Mutations in a nanobody modelled against dynein light chain from Eucestoda

Target sequence: MNRKDSGSDSDSGMKVNVRSSDMPEAQQKEAAKVIAEALSIHTKETQVAKTIKSHFDEKYGRAWHCIVGKHFAGYVTHEQNTFMHAHIGNVSVMLFKTSS

Starting nanobody sequence: QVQLQESGGGLVQPGGSLRLSCAASGLTDSKLKMSWYRQAPGKERELVATTFSLLGTTQYADSVKGRFTISRDNAKNTVSLQMNSLKPEDTAVYYCNLDLLDDNFIPSYWGQGTQVTVSS

In silico complex, binder last:
Amino acid sequence: MNRKDSGSDSDSGMKVNVRSSDMPEAQQKEAAKVIAEALSIHTKETQVAKTIKSHFDEKYGRAWHCIVGKHFAGYVTHEQNTFMHAHIGNVSVMLFKTSS
Amino acid sequence: QVQLQESGGGLVQPGGSLRLSCAASGLTDSKLKMSWYRQAPGKERELVATTFSLLGTTQYADSVKGRFTISRDNAKNTVSLQMNSLKPEDTAVYYCNLDLLDDNFIPSYWGQGTQVTVSS
């Protein structure tokens, strides 16, 4: 059952923590929104990753890559200003672009 | 502060239609999703329909697919639920729900609800 409040209360909320990024701040906020929406839409991590990657491919051109999981490390080469690693709730997401 | 106000509930005969509306105030440009939930007497609150801000996806409970349509007006910060072919089983209090991205967390807000009654 979802948390039930009358109109004035806020949920304690899912935490959003940008761990590392070279993206411009506006793009970091867009990425956080896309990640949060994808996590709400899908339960399978592969579908979450696909949704995020596909959004960025469509909007910014190929080739974006997205890793979703609870516990992982990553070390990648990426285009300048395209990297973000964030935690949203207990889920970690790494998003970046490479040349097509 | 964020506030949600539902309207459009009422009494309607089976097969009839209603359109619910939810006005959100106090918003920033950080909406993630807006949803309609419903709760019938003695039952758990259940998700009816959701619309997502950036990805544009809509989702519906199986029990309302093809009969209900969620839509939103971003300029007015409203979400609506068009309910067609109403059945007695749709009788419930309908609640508007909004999730935002607010700096470092995703708070969730609820309206007070609007009663929908479907009876002959």

The site lay on a helical face of the target, a dynein light chain from Eucestoda. In the starting model, binder CDR1 met target Lys33 and Ala36, while CDR2 hydrogen-bonded to target Glu37 and covered a patch including Val34, Ala38, Ile41, Thr51 and His55. CDR3 ran along the target's N-terminal segment, pairing with the backbone of Asp11, Met14 and Val16. Residues were numbered sequentially along each chain, not by an antibody scheme.

All structures and changes in binding described here were computed, and none was measured. Each mutant was built on and compared with the incumbent, the best design up to that point. Every mutation was in the binder.

The predicted interaction between the target and the p.Asn104Pro mutant suffered greatly. Binder Asn104, in CDR3, had formed a backbone hydrogen bond with target Val16, and the mutant could not be placed reliably. Proline lacks an amide hydrogen and restricts the backbone, so it may have disturbed the pairing on which this particular pose relied. The starting design remained the incumbent.

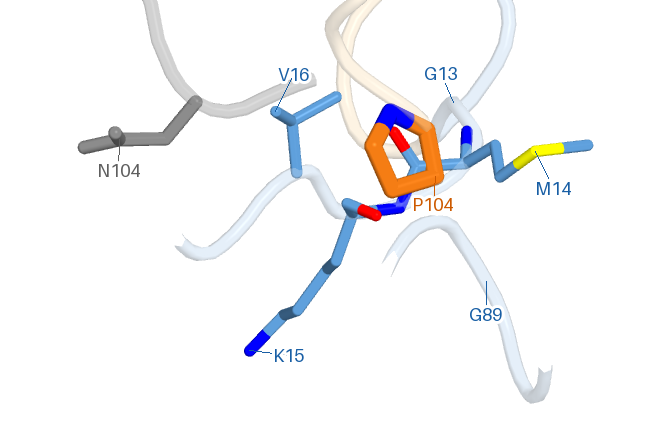
p.Asn104Pro overlaid on the earlier pose near target Met14, Lys15 and Val16, with the old side chain in gray, the new one in orange and target residues in blue. These views use one predicted model apiece and draw its polar contacts as dashes; some don't hold up in repeat predictions, and the text doesn't count them.

With p.Lys31Ala/p.Leu32Tyr/p.Asn104Pro engineered into the binder, the target was predicted to find it an essentially unchanged partner. In a shifted pose, CDR1 Ala31 rested against target Lys33 and Glu37, which the lysine had only grazed. Binder Tyr32 gave up the leucine's contacts with target Lys33 and Ala36, and Pro104 lay against target Lys15. Binder Asp29 gained a salt bridge to target Lys33, but Leu101 lost packing. Proline was thus tolerable in this company, although the mutant was not kept.

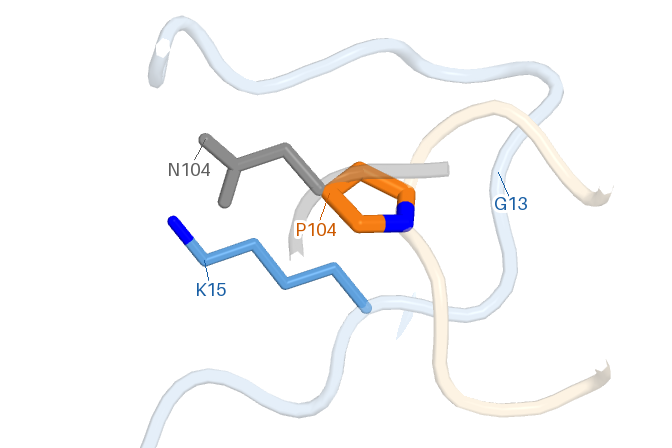
p.Asn104Pro beside target Gly13 and Lys15, with the old binder overlaid on the new pose.

Adding p.Lys31Ala alone was expected to make binding tighter. Where the lysine had made only marginal contact with target Lys33 and Glu37, the alanine's backbone hydrogen-bonded to that Lys33. Removing a long, positively charged side chain probably let CDR1 settle closer to the target's own lysine. This mutant became the incumbent.

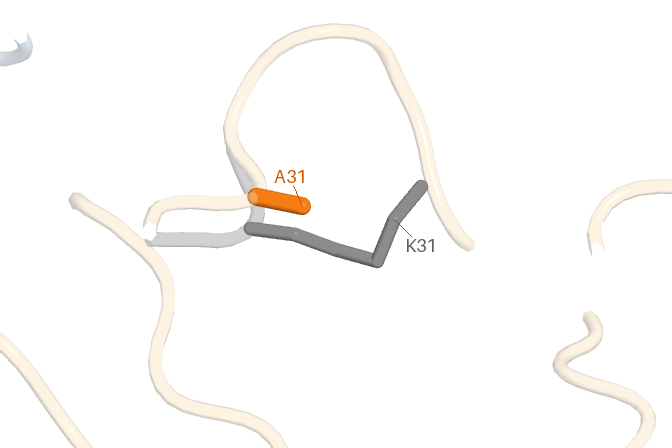
p.Lys31Ala, with no target residue near enough to be drawn.

For p.Phe52Tyr/p.Asn104Pro/p.Phe105Gly against the incumbent, the computed outcome was positive for binding. CDR2 Tyr52 kept the phenylalanine's packing on target Glu37, Ser40 and Ile41 and added a hydrogen bond to Ser40. In CDR3, the bond to target Val16 disappeared, and neither Pro104 nor Gly105 held a steady contact. As the pose moved, binder Asp29 formed a salt bridge with target Lys33, Ala31 traded its hydrogen bond for packing on target Lys33 and Glu37, and binder Leu32 left target Lys33 and Ala36. Glycine may have given the loop freedom to accommodate proline, but no single mutation could be credited. All three were carried forward.

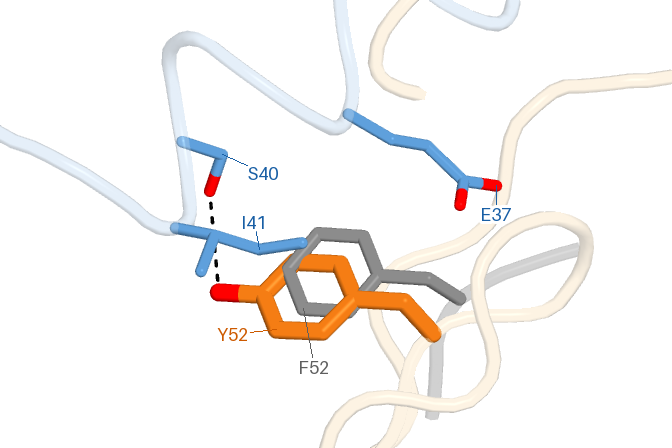
p.Phe52Tyr with target Glu37, Ser40 and Ile41.

In this binder, p.Leu54Val sharply reduced predicted binding. CDR2 Leu54 had lain against target Lys33 and Glu37, with its backbone hydrogen-bonded to Glu37, and the mutant found no dependable pose. Valine is shorter and branches next to the backbone, which may have unsettled the loop with its neighbours as they stood. The incumbent was retained.

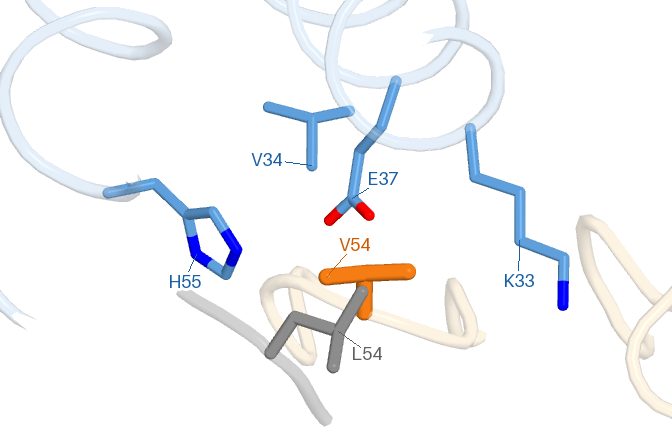
p.Leu54Val with target Lys33, Val34, Glu37 and His55.

The p.Leu32Phe/p.Leu101Phe/p.Asp102Ser mutant was of interest because it severely impaired modelled binding. Binder Leu32 had been peripheral, but in CDR3 Leu101 had covered target Ala36, Glu37 and Ser40, and Asp102 had leaned on target Lys33. No credible complex emerged. A ring at position 101 might have crowded the helix, and serine removed a negative charge beside the lysine, but these effects were not separated. The mutant was discarded.

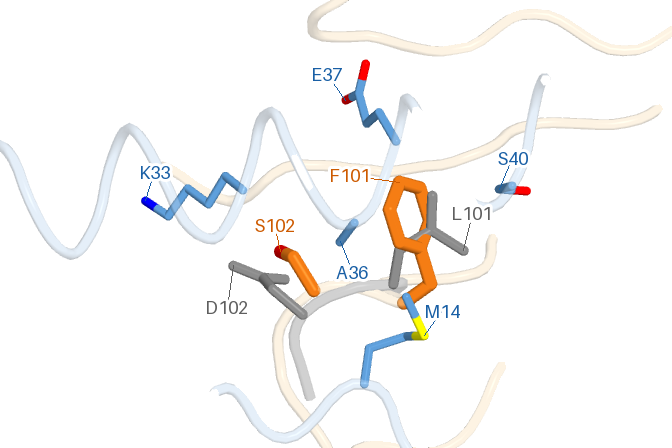
p.Leu101Phe/p.Asp102Ser overlaid on the earlier pose near target Met14, Lys33, Ala36, Glu37 and Ser40.

The computed interaction between the target and the p.Leu54Val/p.Tyr109Lys mutant suffered heavily. Val54 touched target Lys33 and Val34 but lacked the leucine's packing and backbone bond to Glu37. CDR3 position 109 made no lasting contact as either residue. In the altered pose, binder Thr57 hydrogen-bonded to target Glu37, while the Asp29 salt bridge and the Ala31 packing were lost. Lys109 did not rescue the valine, and the incumbent stood.

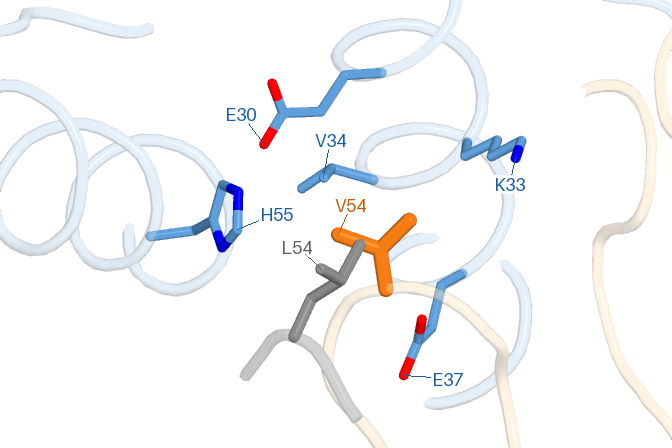
p.Leu54Val with target Glu30, Lys33, Val34, Glu37 and His55.

With p.Ala31Phe/p.Leu32Ile/p.Tyr52Trp introduced, the target was predicted to find the binder a far looser partner. Binder Ala31 and Tyr52 had both sat directly against the target helix, whereas Leu32 had only brushed Glu37. The mutant's position was uncertain. Enlarging two close-fitting side chains plausibly left too little room, although no one mutation could be blamed. None was kept.

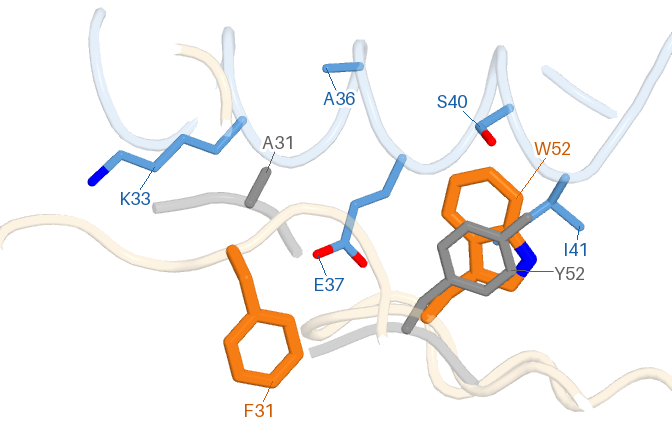
p.Tyr52Trp/p.Ala31Phe overlaid on the earlier pose near target Lys33, Ala36, Glu37, Ser40 and Ile41.

Adding p.Lys33Leu to the binder was expected to make binding much weaker. The binder's own Lys33, in CDR1, had hydrogen-bonded to target Ser40 at the start but scarcely reached it in the incumbent. The mutant nevertheless had no trustworthy placement, a result that so faint a contact did not explain. The lysine was retained.

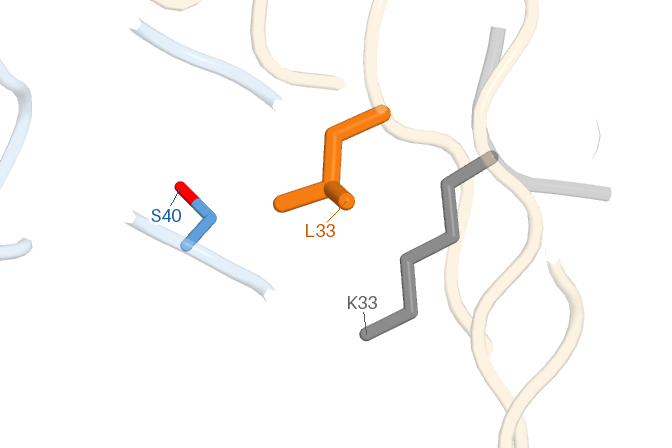
Binder mutation p.Lys33Leu with target Ser40.

For p.Leu32Tyr/p.Tyr52Phe against the incumbent, the computed outcome was roughly flat for binding. Binder Tyr32 skimmed target Glu37 much as leucine had. Phe52 still covered target Glu37 and Ile41 but lost both contact and hydrogen bond with Ser40. With a shift in pose, binder Leu54 reached target Val34, while Leu101 left target Ala36 and Ile106 left target Met14. The ring at position 52 therefore seemed to matter more than its hydroxyl, unless Tyr32 had compensated. The incumbent was unchanged.

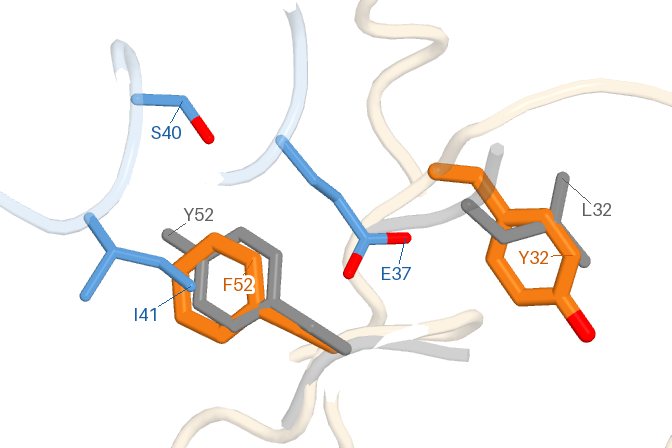
p.Tyr52Phe/p.Leu32Tyr with target Glu37, Ser40 and Ile41.

In this binder, p.Asp29Asn/p.Thr57Gly/p.Leu101Ser greatly reduced predicted binding, and no convincing pose remained. The mutations removed the charge that paired with target Lys33, the CDR2 side chain resting on target Ile41, and the CDR3 leucine covering target Ala36, Glu37 and Ser40. Any of these losses could have contributed, and the mutant was set aside.

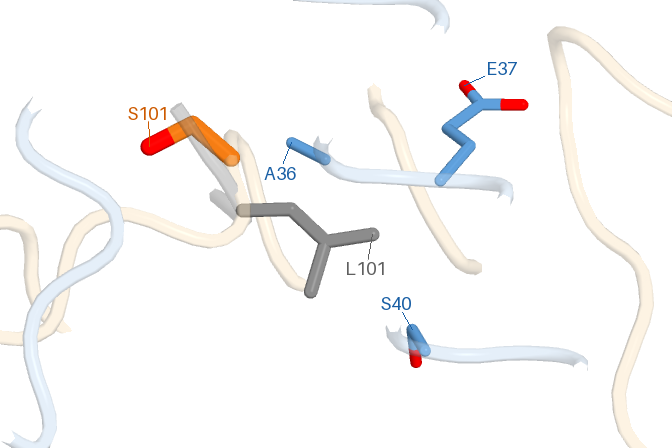
p.Leu101Ser overlaid on the earlier pose near target Ala36, Glu37 and Ser40.

The p.Ser53Asp mutant merited attention because it impaired modelled binding. CDR2 Ser53 had hydrogen-bonded to target Glu37 through both backbone and side chain. Aspartate instead formed a salt bridge with target Lys33, but placed its negative charge near Glu37. The pose moved, and CDR1 gained contacts through Ser30 and Leu32 while losing the Ala31 packing. The new ion pair apparently did not offset the repulsion and lost hydrogen bonds, so serine stayed.

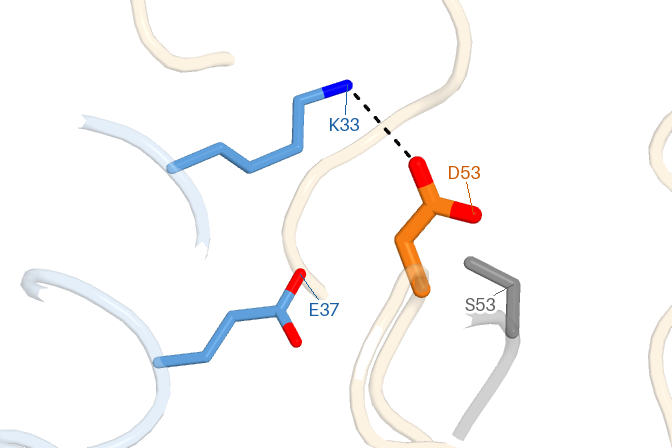
p.Ser53Asp with target Lys33 and Glu37.

The predicted interaction between the target and the p.Tyr52Phe/p.Leu54Val mutant suffered badly. Phe52 lost the hydrogen bond to target Ser40 and the packing on Ile41, and Val54 again exchanged target Glu37 for Val34. As in the mutant carrying Lys109, binder Thr57 bonded to target Glu37 in a displaced pose lacking the Asp29 salt bridge and the Ala31 packing. This recurrence suggested that valine, with threonine at position 57, favored a poorer arrangement. The mutant was not adopted.

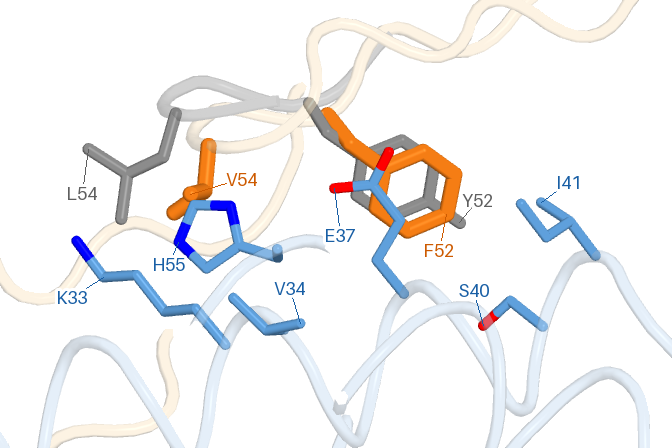
p.Tyr52Phe/p.Leu54Val near target Lys33, Val34, Glu37, Ser40, Ile41 and His55, with the old binder overlaid on the new pose.

With p.Leu55Tyr/p.Leu101Glu/p.Asp103Gly built in, the target was predicted to find the binder a much looser partner. CDR2 Leu55 had nestled among target Glu37, Ala38, Ile41, Thr51 and His55, whereas binder Asp103 had made no persistent contact. The mutant could not be docked with confidence. Tyrosine may have been too large for that recess, and Glu101 would have brought a like charge toward target Glu37. The incumbent stood.

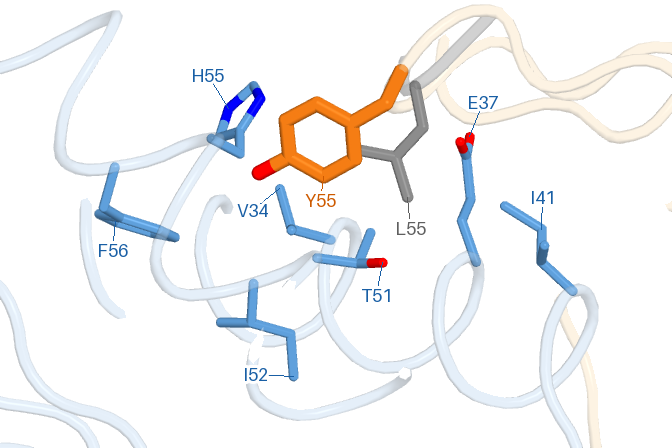
p.Leu55Tyr overlaid on the earlier pose near target Val34, Glu37, Ile41, Thr51, Ile52, His55 and Phe56.

Adding p.Tyr52Asp/p.Gln59Arg was expected to make binding far weaker, and the complex lost any well-defined pose. Aspartate replaced the ring covering target Glu37, Ser40 and Ile41 with a small acid, probably a poor neighbour for the glutamate. Arginine replaced a CDR2 glutamine that had hydrogen-bonded to the backbone of target Ile41. Their shares of the loss were unknown, and neither was kept.

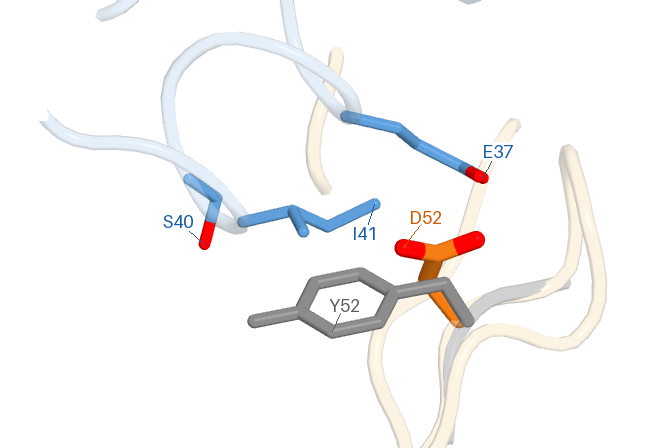
p.Tyr52Asp overlaid on the earlier pose near target Glu37, Ser40 and Ile41.

For p.Leu55His against the incumbent, the computed outcome was strongly negative for binding. The leucine's packing between the target helices and its backbone bond to Glu37 gave way to an unresolved pose. A flat, polar imidazole was presumably ill suited to a recess lined partly by target Ala38 and Ile41. Leucine was retained.

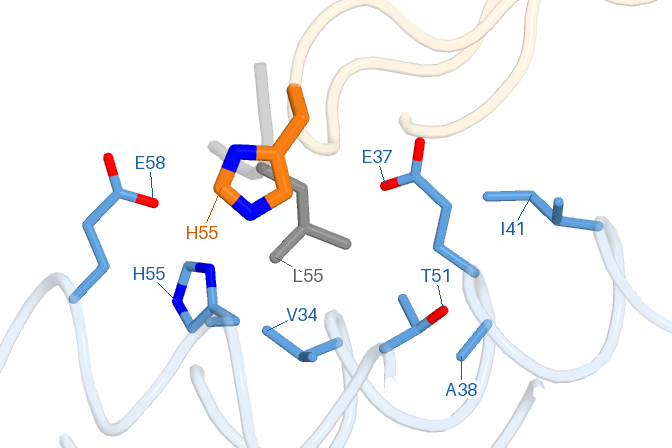
p.Leu55His with target Val34, Glu37, Ala38, Ile41, Thr51, His55 and Glu58.

In this binder, p.Leu55Thr reduced predicted binding, though less than histidine had. Threonine kept the backbone bond to target Glu37 and added one from its side chain, but no longer reached target Ala38, Ile41, Thr51 or His55. The pose shifted, bringing CDR3 to target Gly13 and Met14 but costing hydrogen bonds from binder Tyr52 and Ser53. An extra polar contact seemed a poor substitute for filling the recess, and the incumbent remained.

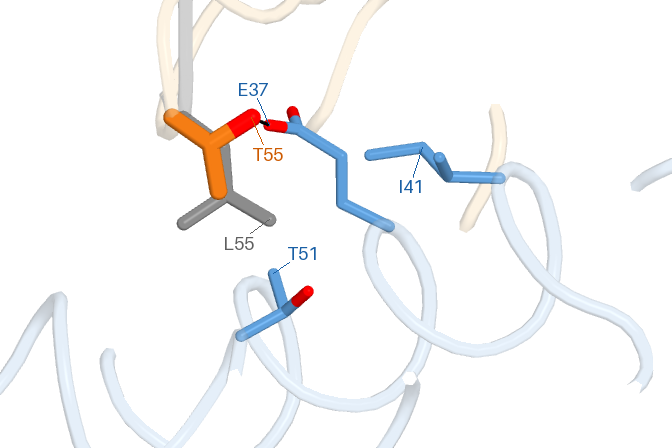
p.Leu55Thr near target Glu37, Ile41 and Thr51, with the old binder overlaid on the new pose.

The p.Leu54Val/p.Thr57Ile mutant was of interest because it improved modelled binding. This time Val54 preserved the leucine's packing on target Lys33 and Glu37 and its backbone bond to Glu37, while Ile57 rested on target Ile41 as threonine had. Binder Leu55 gained target Val34 and released Ile41, and Asp29 lost a backbone bond to target Lys33. Since valine alone had fared so poorly, Ile57 made the difference in that background, although it was never tested with Leu54. Isoleucine offers more nonpolar surface to target Ile41 and lacks threonine's hydroxyl, so it may have disfavored the displaced arrangement. Both mutations were kept.

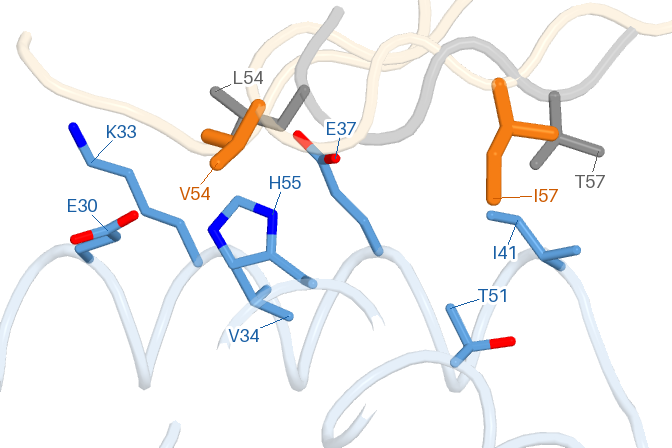
p.Leu54Val/p.Thr57Ile with target Glu30, Lys33, Val34, Glu37, Ile41, Thr51 and His55.

That mutant was the best design overall. It carried p.Lys31Ala/p.Phe52Tyr/p.Leu54Val/p.Thr57Ile/p.Asn104Pro/p.Phe105Gly, had a confidently modelled interface and was predicted to bind far better than the starting design.

Final nanobody sequence: QVQLQESGGGLVQPGGSLRLSCAASGLTDSALKMSWYRQAPGKERELVATTYSVLGITQYADSVKGRFTISRDNAKNTVSLQMNSLKPEDTAVYYCNLDLLDDPGIPSYWGQGTQVTVSS

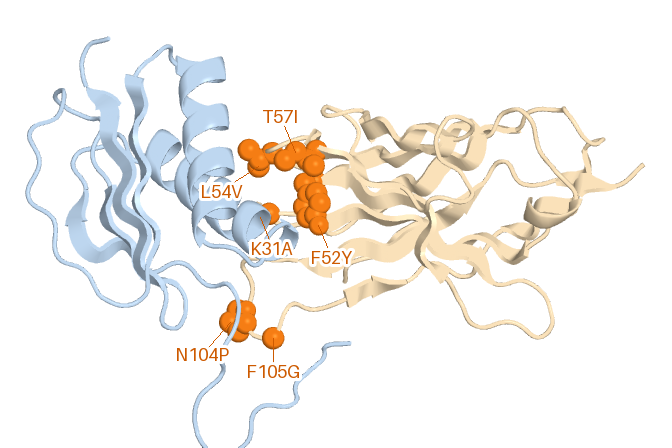
The whole final complex, with the target in pale blue, the binder in pale orange and side chains differing from the start as orange spheres.

Overall, the predictions favored a binder whose CDR2 gripped target Glu37 through hydrogen bonds from positions 53 to 55 and covered the surrounding surface with nonpolar side chains. They favored neutral serine at binder position 53, leucine at 55 to fill the recess by target Ala38, Thr51 and His55, and phenylalanine or tyrosine at 52 over target Glu37 and Ile41. The tyrosine's bond to target Ser40 appeared dispensable and was absent from the final model. Binder position 54 suited leucine with Thr57, or valine with Ile57. Beside target Lys33, the preferred designs had a small residue at binder position 31 and an acid at 29. They also kept binder Lys33, and Leu101 against target Ala36, Glu37 and Ser40.

The predictions argued against an acid next to target Glu37, against polar replacements for binder Leu55 and, on the weaker evidence of combined mutations, against larger rings at binder positions 31, 52, 55 and 101. They did not require the original CDR3 pairing with the target's N-terminal segment, where only the contact of binder Ile106 with target Met14 remained. Val54 and Pro104 were each disfavored alone and favored only in particular combinations.